The target is flagellin biosynthesis protein FlgD from Flavobacteriales.

Target sequence: MNIKKIFAVGALLMASIAFGQNKYKCLVQMKNYPGQGAYIAAYIVNGKGQFVKTLQVMGDDERWYDSLKTWHNAQNKKAEKLDAITGASVSGGKRNIFTIQIDESLMNKGNKIRFESAVEHGEYVASELEIPLDKATIEEKVDGKGYIRFVKINSI

Starting minibinder sequence: QSLEELRDEFQDRNDELAELFLEHATLSNDESLMDQYFQIVEQILQQGQQQGNEAQAYQQLFQVQDQYEEEARRQIRELRRQRRQQ

A model of the two together, with the target as the first chain:
Amino acid sequence: MNIKKIFAVGALLMASIAFGQNKYKCLVQMKNYPGQGAYIAAYIVNGKGQFVKTLQVMGDDERWYDSLKTWHNAQNKKAEKLDAITGASVSGGKRNIFTIQIDESLMNKGNKIRFESAVEHGEYVASELEIPLDKATIEEKVDGKGYIRFVKINSI
Amino acid sequence: QSLEELRDEFQDRNDELAELFLEHATLSNDESLMDQYFQIVEQILQQGQQQGNEAQAYQQLFQVQDQYEEEARRQIRELRRQRRQQ
């Protein structure tokens, strides 16, 4: 067996693929509501509404994650690592800006970003809004139905 | 103009300004202009509530909104110009 041929084949295979990530800044603006800050999960669902992956969690106390009922149940089944994509909850009248990265392969495929919210001693909102992962429309402002006033996404 | 109408006008302009701050933060990777603006808004609203003069607070806020819109647009133009020179 010729070791030089084995190494040459291996080197060729390792040079073959680079996959793109699209970077965005995301603004979440809250409505003026009193009380505790909202826990918010932003996550991708496919065209059938099935969980794909978490993009951001606005809430850093894991004891309250089960208040985000649909997200938490789906996320537990996937055993995701969340430590790099968590931050503070968002109080009424405030806003949060964060950076998200989305694989190019997920764009223009019927996937959406769903925003889900919950407030301690408040209400649960299973779907504040959904933003299609379409390059042509992703930057359009979308109004929320509950605690979120609007979300706006800009390409970096 | 009623207090409710002033609040609605302020909020509409505030939404437009928040979108402008997102554009600014995207180009500069710096949220401090937005943070400074919203800190000033909080202070003026708190003072207006404490003094029982919210209508006057909204009139002051409209001027602050104009100033911050002008400054944000100025910085965005400069940032875009700098990127073209590279």

All structures and binding effects described here, however plausible, are computed predictions rather than measurements.

The first candidate is E31Q. Binder E31, in the loop between the first two helices, rests against target I97. The variant is predicted to bind no differently from the starting design, which remains the current lead. Q31 only grazes I97, suggesting that neither the charge nor close contact matters much here.

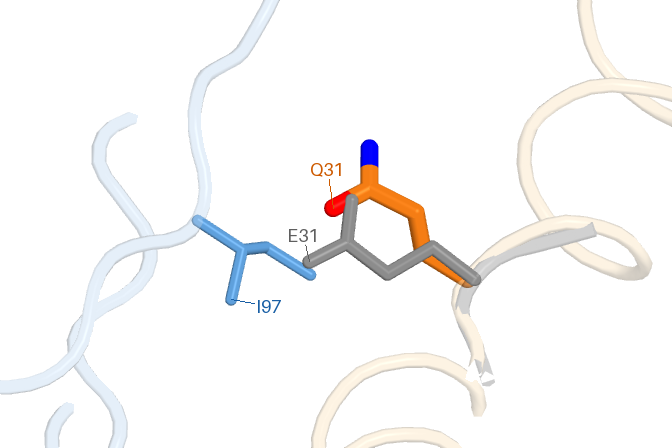
E31Q beside target I97, with the old side chain in gray, the new one in orange and the target in blue. Dashes in these pictures mark polar contacts in a single prediction; a bond that most other predictions lack is treated as absent in the text.

F38Q replaces a phenylalanine in the binder's second helix that lies against target R95. In the model, it appears to have no effect on binding and is not kept. Q38 hydrogen-bonds to R95, including its backbone. Binder N14 also bonds to R95, while binder A25 and T26 gain contacts with target I97 and N154, respectively. The polar interactions may offset the loss of the ring.

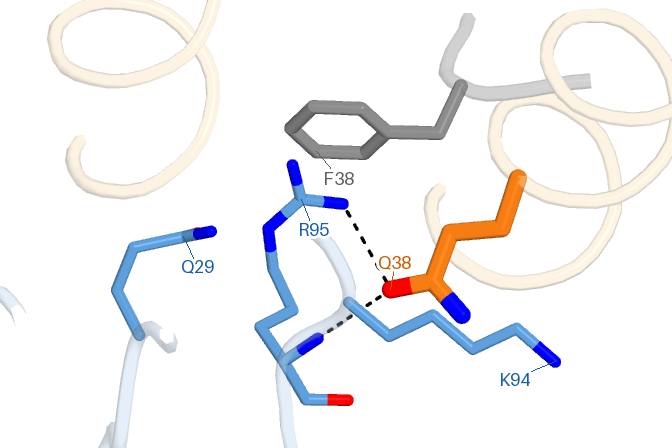
F38Q with target Q29, K94 and R95.

Q11L alters the first helix, where Q11 leans on target R149. Computed against the current lead, the outcome is negative for binding. L11 makes little contact with R149, and the leucine may cost this design that contact without supplying a replacement.

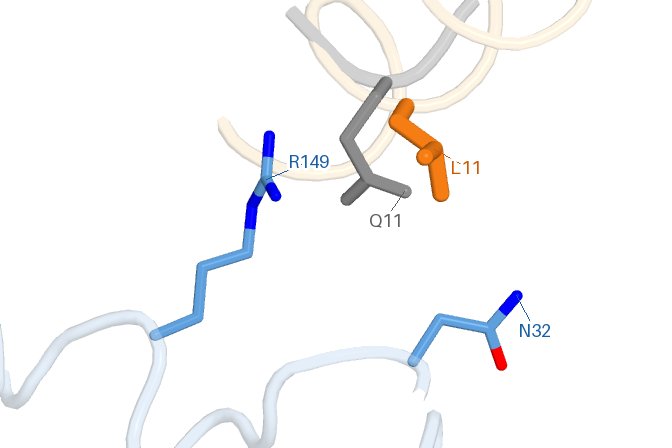
Q11L with target N32 and R149.

E31I+M34Q changes the loop residue touching target I97 and a second-helix methionine touching both R95 and I97. The predicted verdict is neutral. I31 and Q34 preserve these contacts, and Q34 adds a hydrogen bond to R95. Binder N14 gains bonds to target G93 and R95, while binder Q11 shifts from target R149 to N32. Extra hydrogen bonds need not help, since polar groups give up bonds to water to form them.

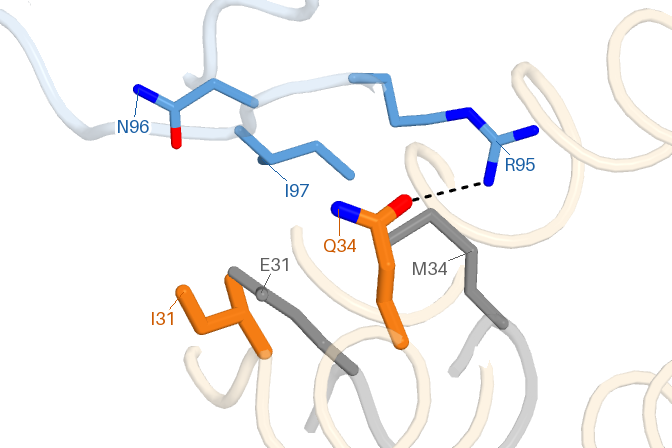
E31I+M34Q with target R95, N96 and I97.

F38L again replaces the ring lying against target R95. What this does to predicted binding is reduce it sharply. L38 still contacts R95, and binder N14 and A18 gain interactions with that arginine, so the contacts alone do not explain the drop. One possibility is that leucine offers arginine neither a flat aromatic face nor a hydrogen-bond acceptor.

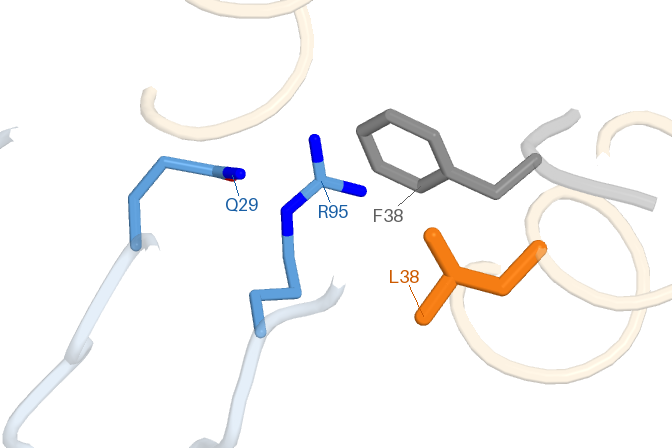
F38L with target Q29 and R95.

E31D+F38Y substitutes the residues touching target I97 and R95, respectively. For this candidate, the modelled interface binds worse. The shorter D31 hardly reaches I97, while Y38 stays against R95 and hydrogen-bonds to target Q29. Either the shortened loop side chain or the need to accommodate a hydroxyl could be responsible, and the pair cannot distinguish them.

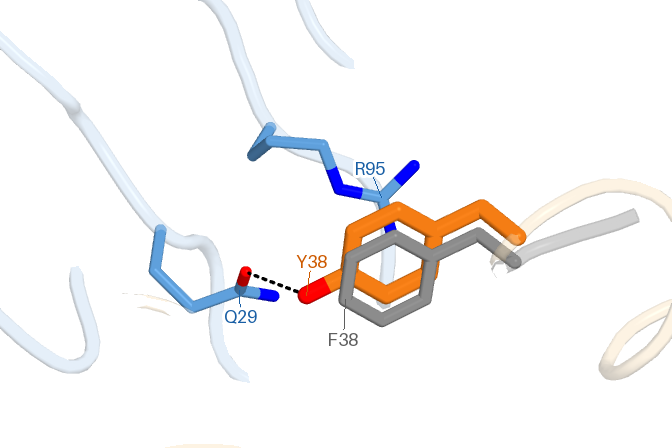
F38Y with target Q29 and R95.

N29D changes a binder loop residue that hydrogen-bonds to target K25. It appears to leave predicted binding unchanged. D29 forms a salt bridge with the same lysine, but a charge is costlier to pull away from water, which may cancel the added attraction.

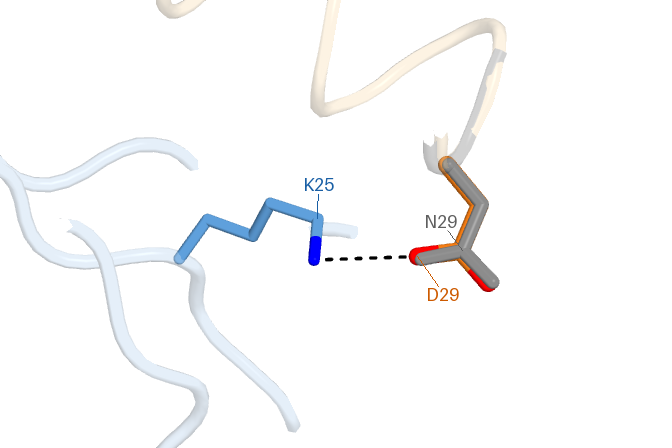
N29D with target K25.

E31L+F38I places aliphatic side chains where glutamate touches target I97 and phenylalanine touches target R95. Relative to the current lead, the computed outcome is negative. L31 keeps the I97 contact, but I38 almost loses R95. Binder N14, A18 and A25 gain contacts with target R95, L27 and I97, respectively, without making up the difference. The result echoes F38L, although E31L may share the responsibility.

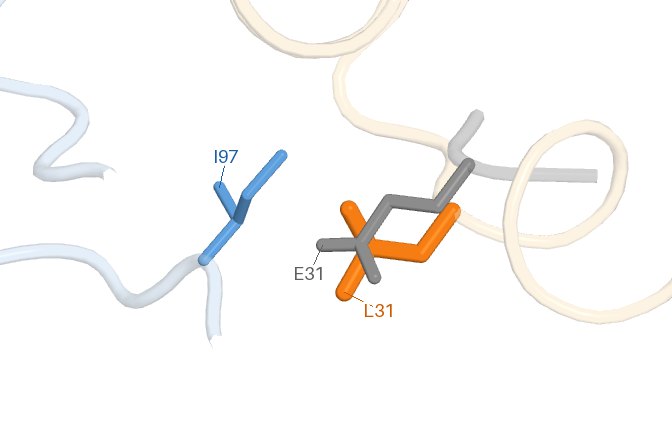
E31L with target I97.

D35N removes a charge from a second-helix position with no persistent target contact. The model's verdict is neutral for binding. N35 also stays clear of the target, which probably explains the indifference.

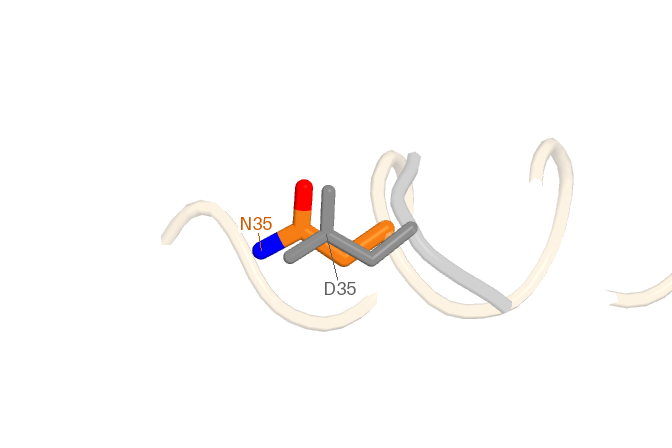
D35N, with no target residue close enough to be drawn.

N14Q+E31Q lengthens a first-helix residue with no stable target contact and neutralizes the glutamate resting on target I97. Its predicted effect is to improve binding, and it becomes the current lead. Q14 has no stable contact either, and Q31 only brushes I97, but binder L22 now reaches target I153 and binder T26 reaches target K25.

Because E31Q alone is neutral, N14Q may be the contributor, perhaps because glutamine suits a helix better than asparagine. It is never tested alone, however, so the gain could require both.

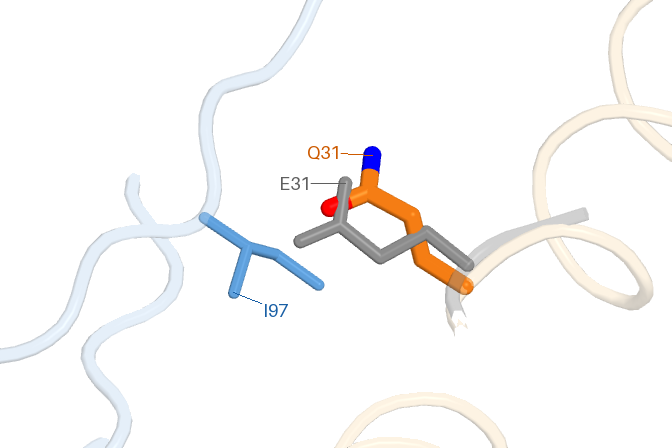
E31Q with target I97.

Q11E puts a charge on the glutamine that leans on target R149. This variant is expected to bind no differently from the current lead. E11 forms a salt bridge with R149 and a hydrogen bond to target N32, and binder D12 also pairs with R149. With binder D15 already bridging that arginine in the starting design, further acids may have little to add.

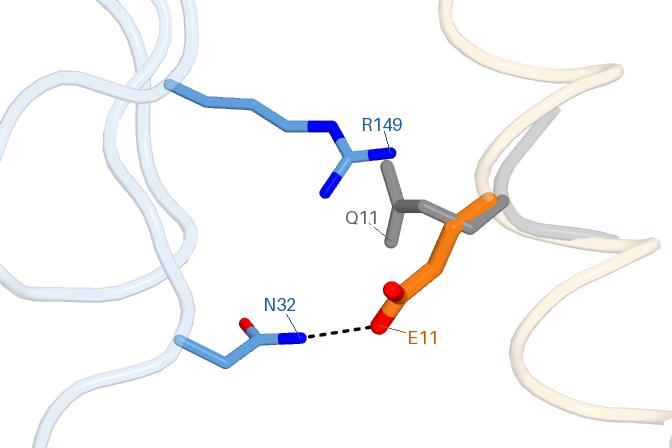
Q11E with target N32 and R149.

F38Q now replaces the ring against target R95 in a binder carrying N14Q+E31Q. It appears to improve binding in the prediction, and the design with all three substitutions becomes the current lead. Q38 hydrogen-bonds to R95 and rests against target K94. Binder Q14 bonds to the backbone of target G93, and binder Q11 and D12 make a hydrogen bond and a salt bridge, respectively, with target R149. The recently gained contacts with target I153 and K25 disappear.

Since F38Q is neutral in the starting design, its value seems to depend on context. Q14 and Q38 may work together along the target's G93 to R95 stretch.

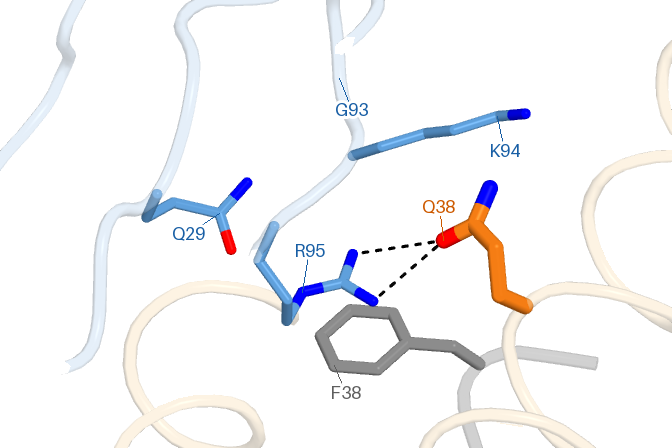
F38Q with target Q29, G93, K94 and R95.

D12N+L22E changes two first-helix residues: D12 pairs with target R149, and L22 nestles among target K25, L27, I97, K152 and N154. Computed against the current lead, the outcome is strongly negative. The model finds no reliable bound arrangement, so new contacts cannot be assigned. Forcing a charge against L27 and I97 is the likelier cause, even with lysines nearby, but neither substitution is tested alone.

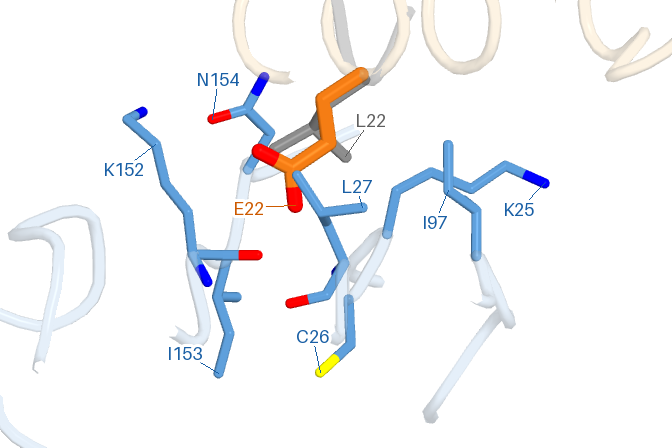
L22E, laid onto the earlier design's pose, with target K25, L27, I97, K152 and N154 among the residues drawn.

Q11L is tried on the current lead, where Q11 touches target N32 and hydrogen-bonds to R149. The predicted verdict is neutral. L11 keeps only the N32 contact, and binder E42 stops packing against target K94. The penalty seen in the starting design may be absent because leucine now has N32 to rest on and D12 helps hold R149.

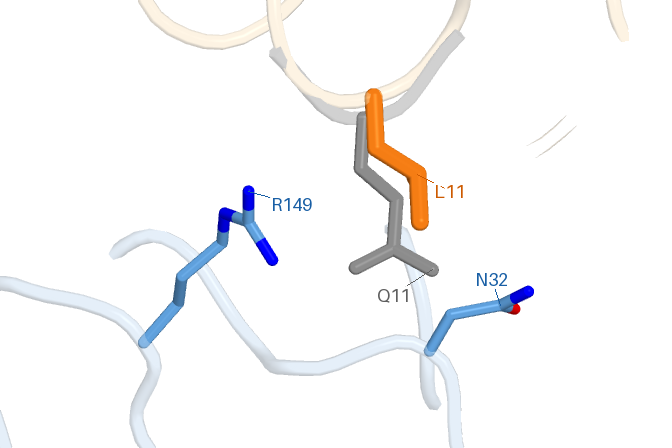
Q11L with target N32 and R149.

E19I replaces a first-helix glutamate that forms a salt bridge with target K141 and lies against F150 and K152. What it does to modelled binding is essentially nothing. I19 loses the salt bridge but keeps the other contacts, suggesting that covering this surface matters more than charge, or that better hydrophobic packing offsets the loss.

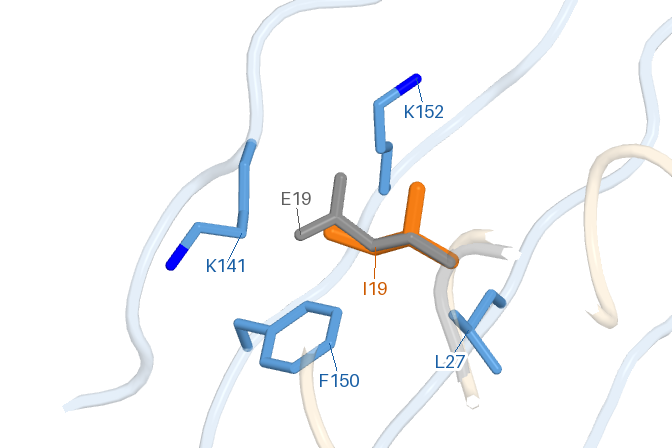
E19I with target L27, K141, F150 and K152.

Q11L+N53D alters the glutamine contacting target N32 and R149, along with a loop residue that has no lasting target contact. The resulting interface is predicted to bind no differently. L11 again keeps only N32, and D53 makes no lasting contact. Binder Q14 loses its bond to target G93, and binder E42 its packing on target K94. Neither interaction seems indispensable, and N53D adds nothing evident to Q11L.

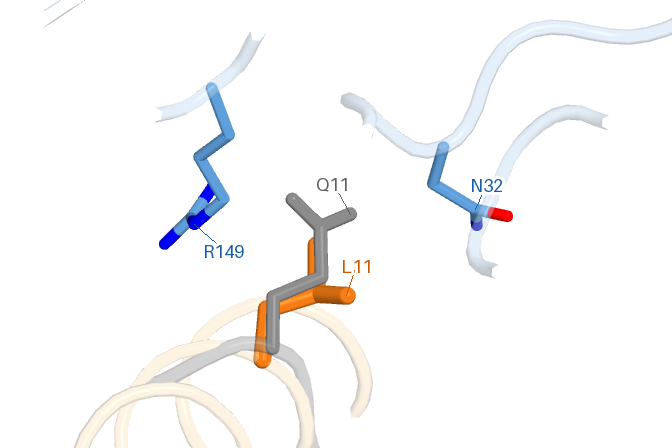
Q11L with target N32 and R149.

D12R reverses the charge of the aspartate paired with target R149. It appears to have no effect on computed binding. R12 finds no regular partner, and binder Q11 loses its hydrogen bond to R149. The D12 salt bridge therefore looks dispensable, which strengthens the suspicion that L22E drives the earlier collapse.

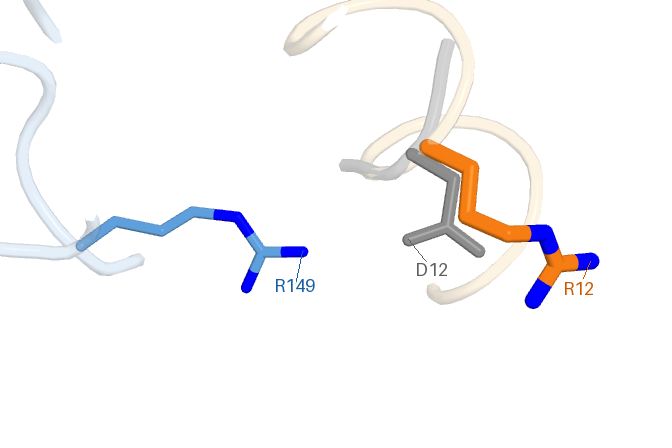
D12R with target R149.

T26V+Q85R changes a first-helix threonine resting on target N154 and I156, and a third-helix glutamine with no sustained target contact. Against the current lead, the computed outcome is flat. V26 lies against target K25 instead, and R85 stays out of the interface. Valine is close to threonine in shape, so it may simply exchange one modest contact for another.

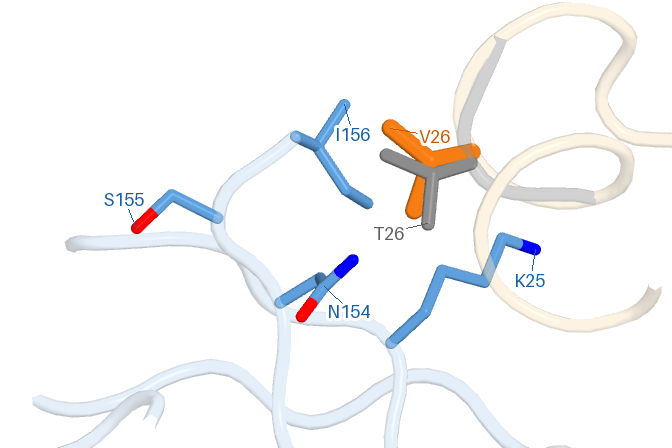
T26V with target K25, N154, S155 and I156.

The best design overall carries N14Q+E31Q+F38Q. It is predicted to bind better than the starting design, and its interface is modelled with confidence.

Final sequence: QSLEELRDEFQDRQDELAELFLEHATLSNDQSLMDQYQQIVEQILQQGQQQGNEAQAYQQLFQVQDQYEEEARRQIRELRRQRRQQ

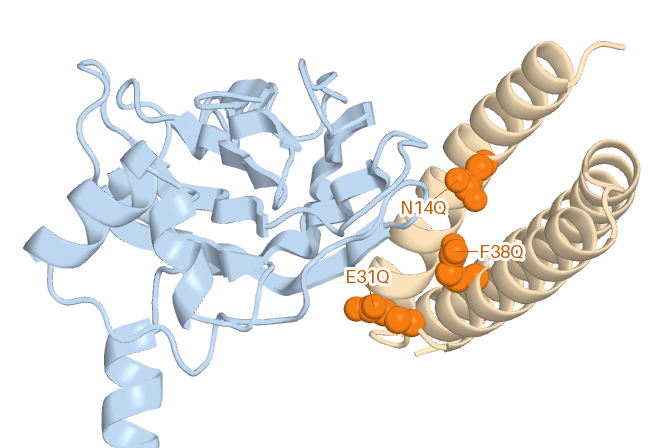
The final complex, with the target in pale blue, the binder in pale orange and the side chains that differ from the start as orange spheres.

The predictions favor a binder that covers a hydrophobic patch on the target's strands and meets the surrounding basic residues with polar groups. Binder L22 sits on target L27 and I97, with binder A25 and M34 also touching I97. Position 22 probably needs to stay hydrophobic, although the evidence comes from a double substitution.

Around target G93, K94 and R95, the predictions favor glutamine at binder positions 14 and 38, in a design that also carries Q31. Both hydrogen-bond to R95 in the final model, and Q14 also reaches the G93 backbone. Phenylalanine is workable at 38, but leucine should be avoided, and isoleucine and tyrosine are suspect from their paired tests.

Binder D15 and E42 form salt bridges with target R149 and K94, respectively, though neither is varied to test its importance. Binder positions 11, 12, 19, 26 and 29 tolerate the changes tried, except for leucine at 11 in the starting design. Adding salt bridges at 11 or 29 brings no predicted gain, so the models favor preserving the hydrophobic center and placing neutral hydrogen-bonding side chains beside target R95 over accumulating charge pairs.